# A nanobody against adenylyl-sulfate kinase, mutation by mutation

The nanobody covers a patch of adenylyl-sulfate kinase formed by two helical stretches and a proline-rich loop near the chain's end. The helices mix charged and hydrophobic side chains, while the loop offers leucines and exposed backbone.

Target sequence: MPERRGRGWAIWITGLPASGKSTIARGLARELTRMGIKVQVLESDELRRILTPNPTYTEEERDWFYHVMAWIGWLLVKNGVNVIFDATANRRAYRERARRLVGPDRFMEIYARCPLEVCMGRDRKGIYRLALEGKAKTVPGLQAPYEEPLEPDVVVDTSEMGPGECVKVVLKALLDRFYGGHPPGPLEGLKGP

Starting nanobody sequence: QLQLVESGGGLVQAGGSLRLSCTASGSASEMGWFRQGPGKEREFVASIYFLLDLTYYADSVKGRFTISRDNAKNTLYLQMNSLKSEDTAVYYCAAITLTPDGELEDHWGKGTRVTVSS

Predicted complex (target, then binder):
């Protein structure tokens, strides 16, 4: 039977390290799955373990890495798999490359906004602590720049909202953008036995 | 295994109303109603996706039926108004859950019969 696949969509969740990006990404993926919407999360820390196991975090390495990440996301989208990019991607150009590859009409940028001091207090991975001890040298928003989105599709203030509320806000916006606010429900699509 | 128990069916005159209930033994992400009329295939009636309270209705029941829930009682309702003879059917409660492996799983009740007389 011939199968025709529509293109997927992609969103990029950006923000400072420890801003709550991954918590939001996982919550979104879980709710989308509950709605019968197939999605793949591309998480930068996991990809780095394969692509750059001995990272330097130079501008050149970051540019190469985020180019590959955007390309992987685009390959998924063109094959009908929806994508959540979960990565700081500290330069706007990195995120904009993904937007251009995927297509602006199929792409959303989500800003998990969190003041640096709050992120530093949440430092579960110890990245800010390592930077303060002089053991990490390129932390976005501290030693390296973080270029916040200029026109994000959604902003969630993770210092003021709990994870569940953030997920609901992003999910609502995503459904409005890509599904006209009313995606097909899993029950509605069931055929009887 | 999620258990779904329907109630509230019965005999009603055309133009009348009935309220169906479905009590679930656990949580689901979406619950709803299907029906199967005499000699017909089972068809979708209405559902609600709980996180955002998104409601879905078959065209044949829009404006006459209202789906709702009571979280405290873990109970789904279908308020059926302005009933017509073509609404005569066995009404089945259905639910969608997510398995630990990330697969969607549907669950079905045994049904409750609604008969609309002229």
């Amino acid at each position: 039977m011939p199968e025709r696949r529509g293109r997927g969509w992609a969103i990029w969740i950006t923000g400072l390290p420890a801003s709550g990006k991954s918590t939001i990404a996982r919550g979104l993926a879980r709710e989308l799955t509950r709605m019968g919407i197939k999605v793949q999360v591309l998480e930068s820390d996991e990809l780095r373990r394969i692509l750059t196991p001995n990272p330097t975090y130079t501008e050149e390495e970051r540019d190469w890495f985020y180019h590959v990440m955007a390309w992987i996301g685009w390959l998924l989208v063109k094959n009908g798999v929806n994508v959540i990019f979960d990565a700081t991607a500290n330069r706007r150009a990195y995120r904009e490359r993904a937007r251009r590859l995927v297509g602006p009409d199929r792409f959303m940028e989500i800003y998990a906004r969190c003041p640096l001091e709050v992120c530093m207090g949440r430092d579960r991975k110890g990245i800010y602590r390592l930077a303060l001890e002089g053991k990490a040298k390129t932390v976005p928003g501290l030693q390296a720049p973080y270029e916040e989105p200029l026109e994000p599709d959604v902003v969630v203030d993770t210092s003021e909202m709990g994870p569940g509320e953030c997920v609901k806000v992003v999910l609502k916006a995503l459904l409005d953008r890509f599904y006209g606010g009313h995606p097909p429900g899993p029950l509605e699509g069931l055929k009887g036995p | 295994q999620l258990q779904l128990v329907e109630s509230g069916g019965g005999l009603v005159q055309a133009g009348g109303s009935l309220r169906l209930s479905c009590t679930a033994s656990g949580s689901a992400s979406e619950m709803g109603w299907f029906r199967q009329g005499p000699g017909k295939e089972r068809e979708f009636v209405a559902s609600i996706y709980f996180l955002l309270d998104l409601t879905y209705y078959a065209d044949s029941v829009k404006g006459r039926f209202t789906i709702s829930r009571d979280n405290a009682k873990n109970t789904l309702y279908l308020q059926m108004n302005s009933l017509k003879s073509e609404d005569t059917a066995v009404y089945y409660c259905a639910a969608i859950t997510l398995t630990p492996d990330g697969e969607l799983e549907d669950h079905w009740g045994k049904g409750t019969r609604v008969t609309v007389s002229s």

Residues are numbered sequentially along each chain, not by an antibody scheme. Every structure and binding outcome here comes from computation rather than experiment.

## 1. Threonine in place of Ile96

The binder's Ile96 rests against Pro186 and Leu187 in the target loop. With threonine here, the model expects binding to hold, and the starting design stays. Thr96 keeps only Leu187, but the binder's Glu30 picks up Pro186, which may compensate.

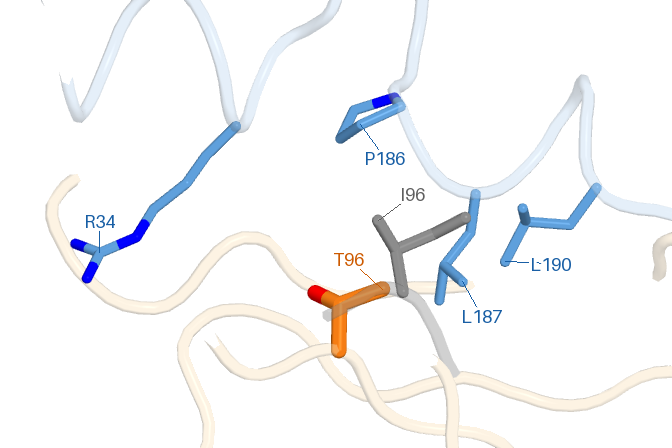
Threonine (orange) in place of Ile96 (gray), with target residues Pro186, Leu187 and Leu190 in blue. These views use one predicted model apiece and draw its polar contacts as dashes; some don't hold up in repeat predictions, and the text doesn't count them.

## 2. Glycine in place of Ser47, tyrosine in place of Leu51

The binder's Ser47 touches target Leu187, and its Leu51 touches target Glu31. Once both mutations are introduced, the predicted interaction is about as strong, and neither is kept. Tyr51 extends to target Val167, Lys168 and Leu171, while Gly47 hardly reaches Leu187 and two hydrogen bonds to the loop disappear. Gains and losses may cancel.

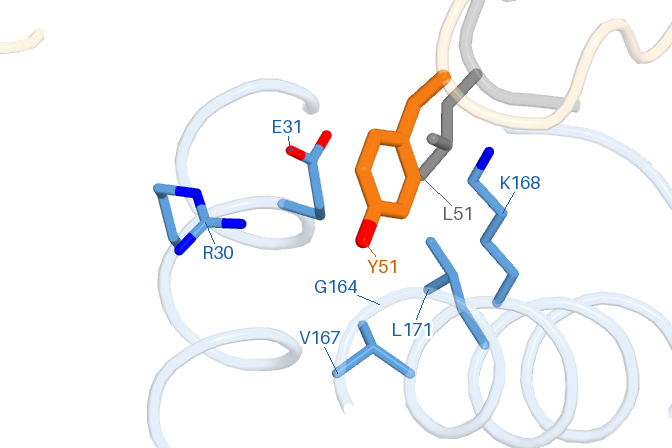
Tyrosine in place of Leu51, with target Glu31, Val167, Lys168 and Leu171.

## 3. Valine in place of Leu54

The binder's Leu54 only grazes target Met35, Leu175 and the loop from Gly181 to Pro183. In silico, the valine variant's affinity declines relative to the best design so far. It has no reliable modelled placement, so contacts cannot explain the loss.

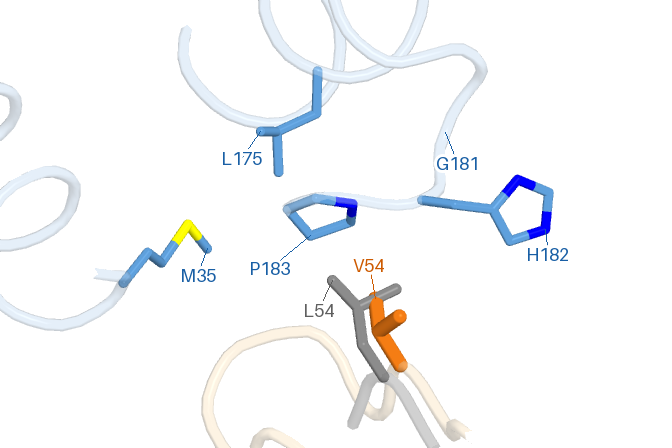
Valine in place of Leu54, with target Met35, Leu175, His182 and Pro183.

## 4. Phenylalanine in place of Tyr49

The binder's Tyr49 hydrogen-bonds to target Glu31 and leans on Met35. For phenylalanine, the model expects binding to rise, and the mutation is carried forward. The hydrogen bond goes, but the ring now meets target Arg34 as well as Met35. Nonpolar packing seems worth more here than a hydroxyl, which must shed water to be buried.

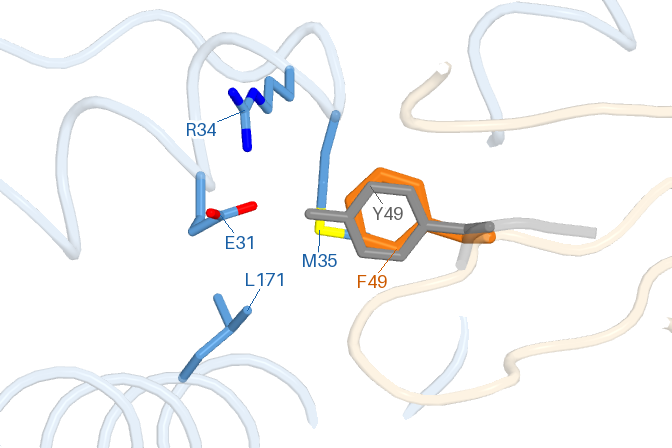
Phenylalanine in place of Tyr49, with target Glu31, Arg34 and Met35.

## 5. Arginine in place of Leu51, valine in place of Leu104

The binder's Leu51 now touches target Glu31 and Lys168, while its Leu104 lies against target Arg34 and Pro186. Once both change, the predicted interaction weakens sharply, and no convincing complex emerges. Added charge near basic target residues or valine's shorter reach could be responsible.

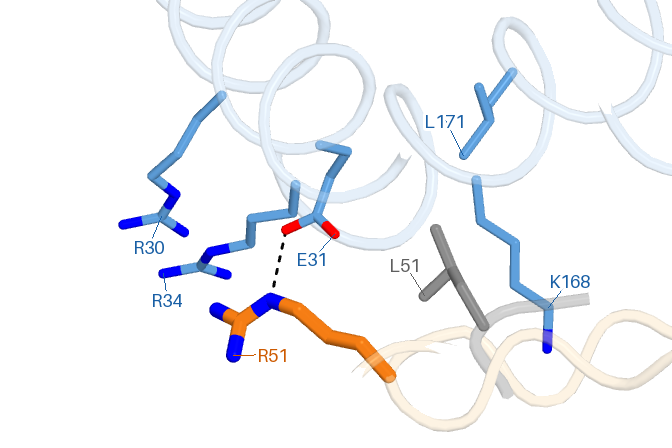
Arginine in place of Leu51, with target Glu31, Arg34 and Lys168.

## 6. Aspartate in place of Glu30

The binder's Glu30 sits against target Leu187 and hydrogen-bonds to its backbone. The aspartate variant's computed affinity falls far below that of the best design so far. Asp30 touches target Pro186 instead and loses the bond, probably because it is one carbon too short.

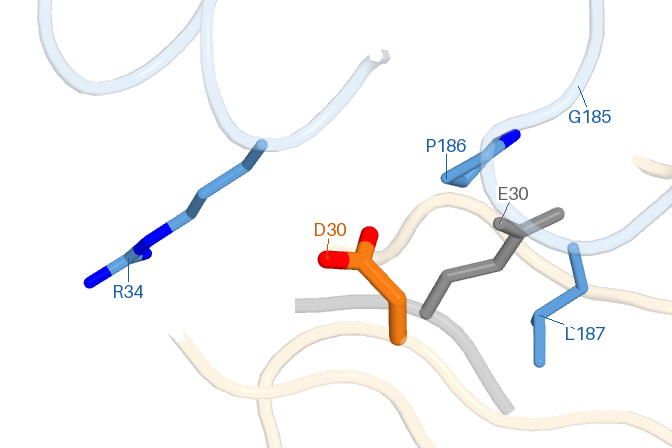
Aspartate in place of Glu30, with target Pro186 and Leu187.

## 7. Methionine in place of Ile96

The binder's Ile96 still contacts target Pro186 and Leu187. For methionine, the model expects stronger binding, making this the best design so far. Met96 keeps both contacts and reaches target Leu190. Its flexible, unbranched chain may fit the hydrophobic loop more closely.

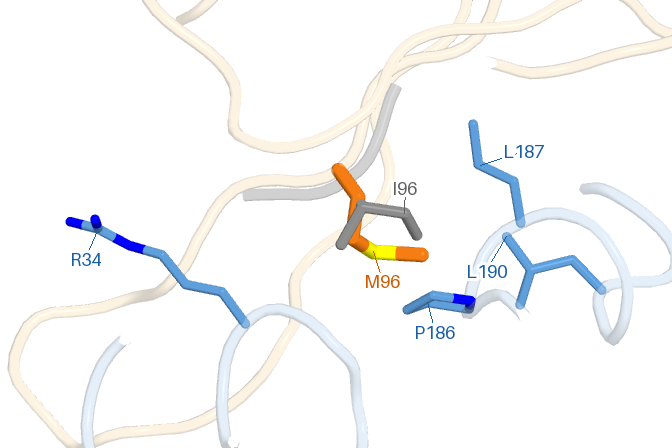
Methionine in place of Ile96, with target Pro186, Leu187 and Leu190.

## 8. Isoleucine in place of Leu98

The binder's Leu98 lies on Thr33 and Arg34 of a target helix. Once isoleucine is introduced, the modelled interaction weakens. Ile98 trades Thr33 for target Met35, and the binder's Ser29 and Phe49 both lose Arg34. Branching nearer the backbone may disturb the packing around that arginine.

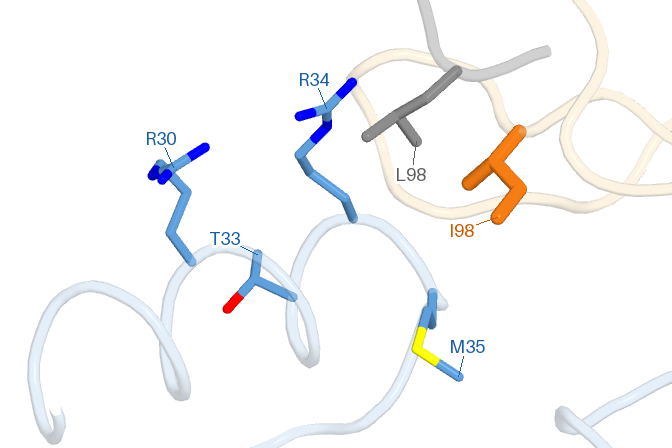
Isoleucine in place of Leu98, with target Thr33, Arg34 and Met35.

## 9. Lysine in place of Gly102, threonine in place of Asp106

The binder's Gly102 skims target Thr33, and its Asp106 touches target Leu190. In silico, affinity improves over the best design so far, and both mutations are kept. Their contacts stay much the same, and the binder's Met96 loses Leu190, so contacts do not explain the gain. Removing a charge beside leucine might help, but neither mutation can be credited alone.

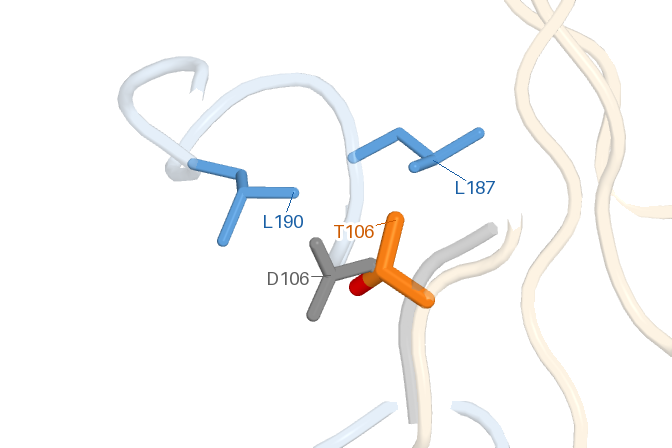
Threonine in place of Asp106, with target Leu187 and Leu190.

## 10. Serine in place of Phe49

The binder's Phe49 presses against target Arg34 and Met35. For serine, the model expects binding to fall steeply. Ser49 makes no lasting target contact, which suggests that the helix needs a large nonpolar partner here.

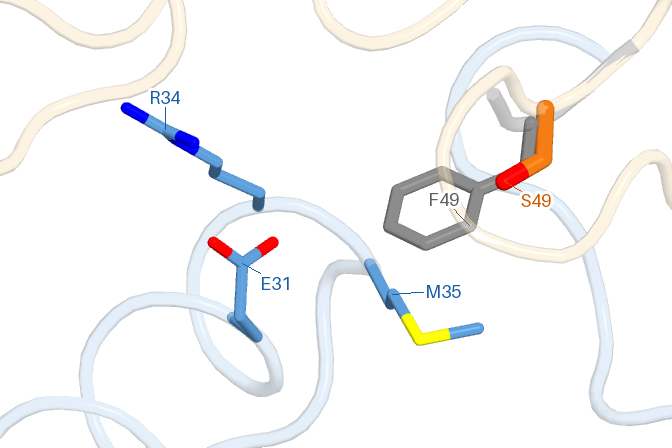
Serine in place of Phe49, with target Glu31, Arg34 and Met35.

## 11. Methionine in place of Glu30

The binder's Glu30 retains its hydrogen bond to the backbone of target Leu187. Once methionine replaces it, the predicted interaction weakens greatly. Met30 touches target Pro186 and Leu187 but lacks that bond. Taken with aspartate, this suggests that the position needs both reach and a good hydrogen-bond acceptor.

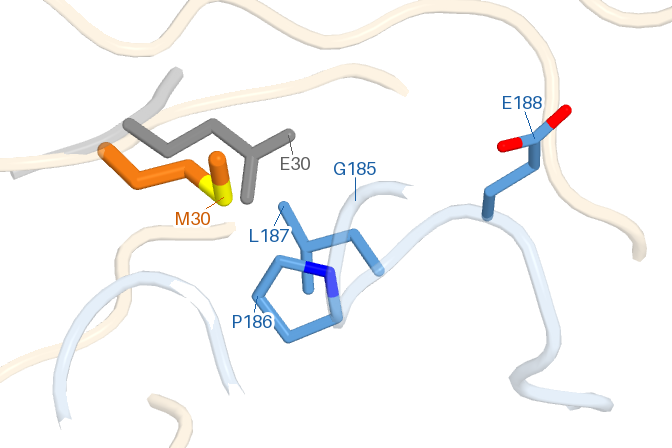
Methionine in place of Glu30, with target Pro186 and Leu187.

## 12. Leucine in place of Thr55

The binder's Thr55 hydrogen-bonds through its backbone to target His182. The leucine variant's computed affinity is on par with the best design so far, and threonine stays. Leu55 makes the same bond, so the side chain probably matters little.

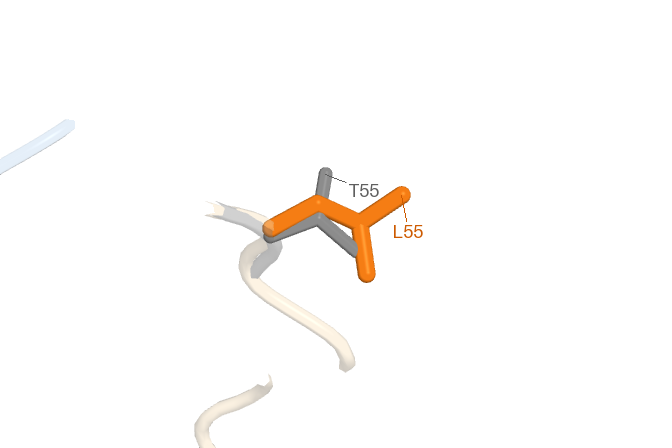
Leucine in place of Thr55, with no target residue near enough to show.

## 13. Arginine in place of Leu51, histidine in place of Leu52

The binder's Leu51 contacts target Glu31 and Lys168, and its Leu52 covers target Lys168, Leu171 and Lys172. For this pair, the model expects binding to fall. Arg51 forms a salt bridge with Glu31 but sits near the like charge of target Arg34. His52 hydrogen-bonds to Glu31 and touches target Met35. Repulsion and lost helix packing may outweigh the new polar bonds, though the two mutations' effects cannot be separated.

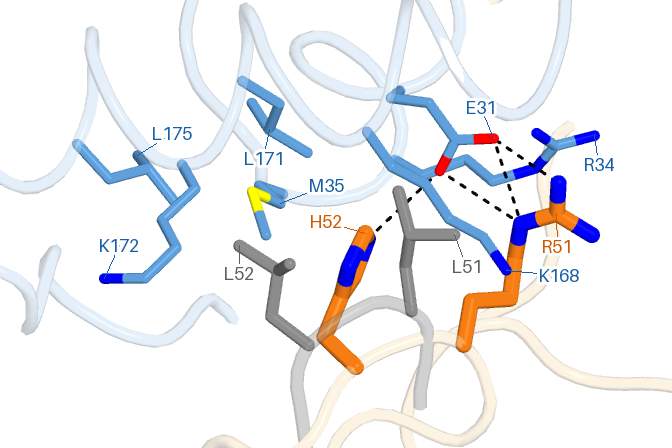
Arginine in place of Leu51 and histidine in place of Leu52, with target Glu31, Arg34, Met35 and Lys168.

## 14. Tyrosine in place of Leu51

This candidate changes only the binder's Leu51, beside target Glu31 and Lys168. With tyrosine introduced, the predicted interaction keeps about the same strength, and leucine stays. Tyr51 adds target Val167 and Leu171, plus a hydrogen bond to the backbone of target Gly164. Why these contacts bring no gain is unclear.

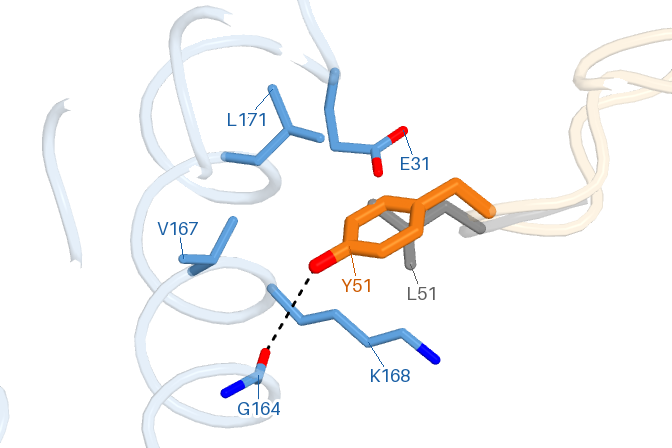
Tyrosine in place of Leu51, with target Glu31, Gly164, Val167, Lys168 and Leu171.

## 15. Phenylalanine in place of Ser47

The binder's small Ser47 sits against target Leu187. In silico, the phenylalanine variant's affinity drops far below that of the best design so far. The model cannot place it reliably, perhaps because the ring crowds the space that Leu187 occupies.

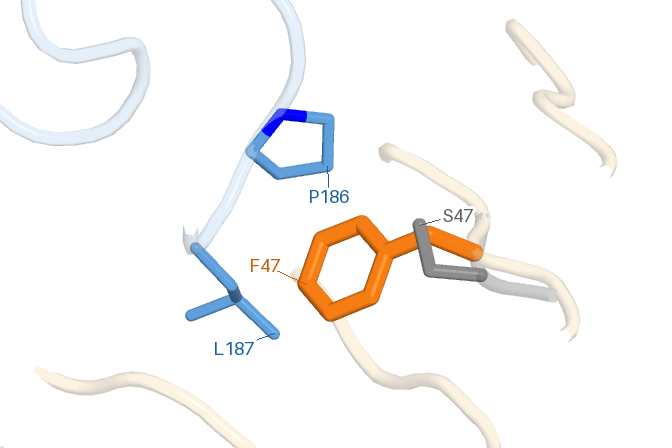
Phenylalanine in place of Ser47, with target Pro186 and Leu187.

## 16. Alanine in place of Tyr56, tryptophan in place of Leu98

The binder's Tyr56 lies along target His182, Pro184, Gly185 and Glu188 and hydrogen-bonds to the Pro183 backbone. Binder Leu98 touches target Thr33 and Arg34. For this candidate, the model expects much weaker binding. Ala56 only brushes Glu188, while Trp98 shifts toward target Met35 and Gly36, and the binder's Ser29 and Phe49 lose Arg34. Either mutation, or both, could account for the drop.

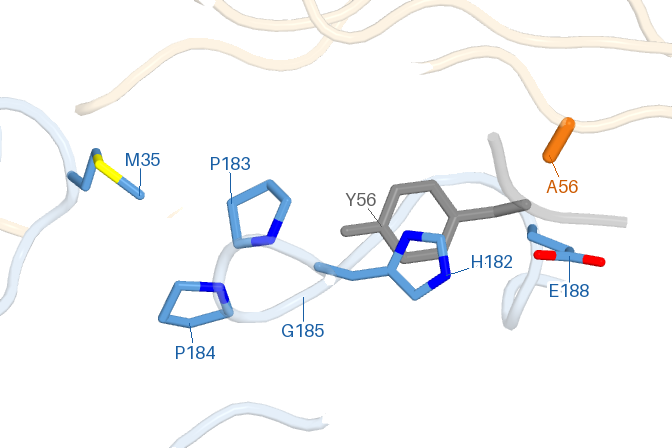
Alanine in place of Tyr56, with target His182, Pro183, Pro184, Gly185 and Glu188.

## What this target wants

The best design overall is candidate 9, predicted to bind far better than the start. It carries phenylalanine in place of Tyr49, methionine in place of Ile96, lysine in place of Gly102 and threonine in place of Asp106.

Final sequence: QLQLVESGGGLVQAGGSLRLSCTASGSASEMGWFRQGPGKEREFVASIFFLLDLTYYADSVKGRFTISRDNAKNTLYLQMNSLKSEDTAVYYCAAMTLTPDKELETHWGKGTRVTVSS

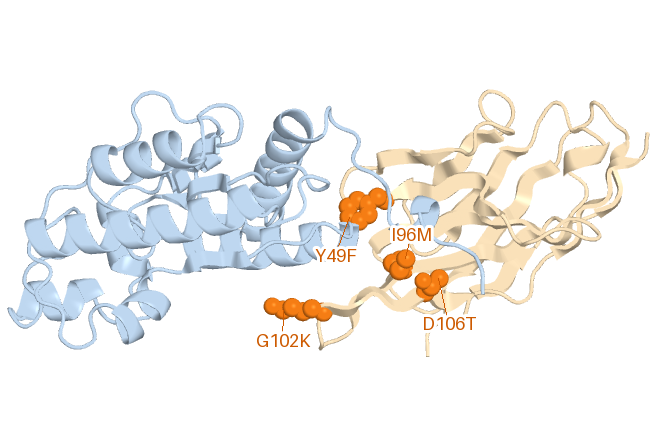
The final complex, with the target pale blue, the binder pale orange and the side chains that differ from the start as orange spheres.

Along the target loop, the predictions favor surrounding Leu187 with the binder's hydrophobic Phe34, Phe44 and Met96, leaving room with a small residue at 47, and reaching the loop backbone with glutamate at 30. Binder Tyr56 also appears worth keeping, although it is never changed alone.

Against the helices, they favor phenylalanine at binder position 49 and leucine at 98, both packed on target Arg34. Leucine is preferred to valine at binder position 54 and, on evidence from paired mutations only, looks suitable at 52 and 104. Position 51 accepts leucine or tyrosine, and 55 accepts threonine or leucine. Lys102 and Thr106 are supported only as a pair.

The predictions argue against bulk at 47, losing the ring at 49, a shorter or nonpolar side chain at 30, and possibly arginine at 51. Extra contacts alone do not guarantee better predicted binding.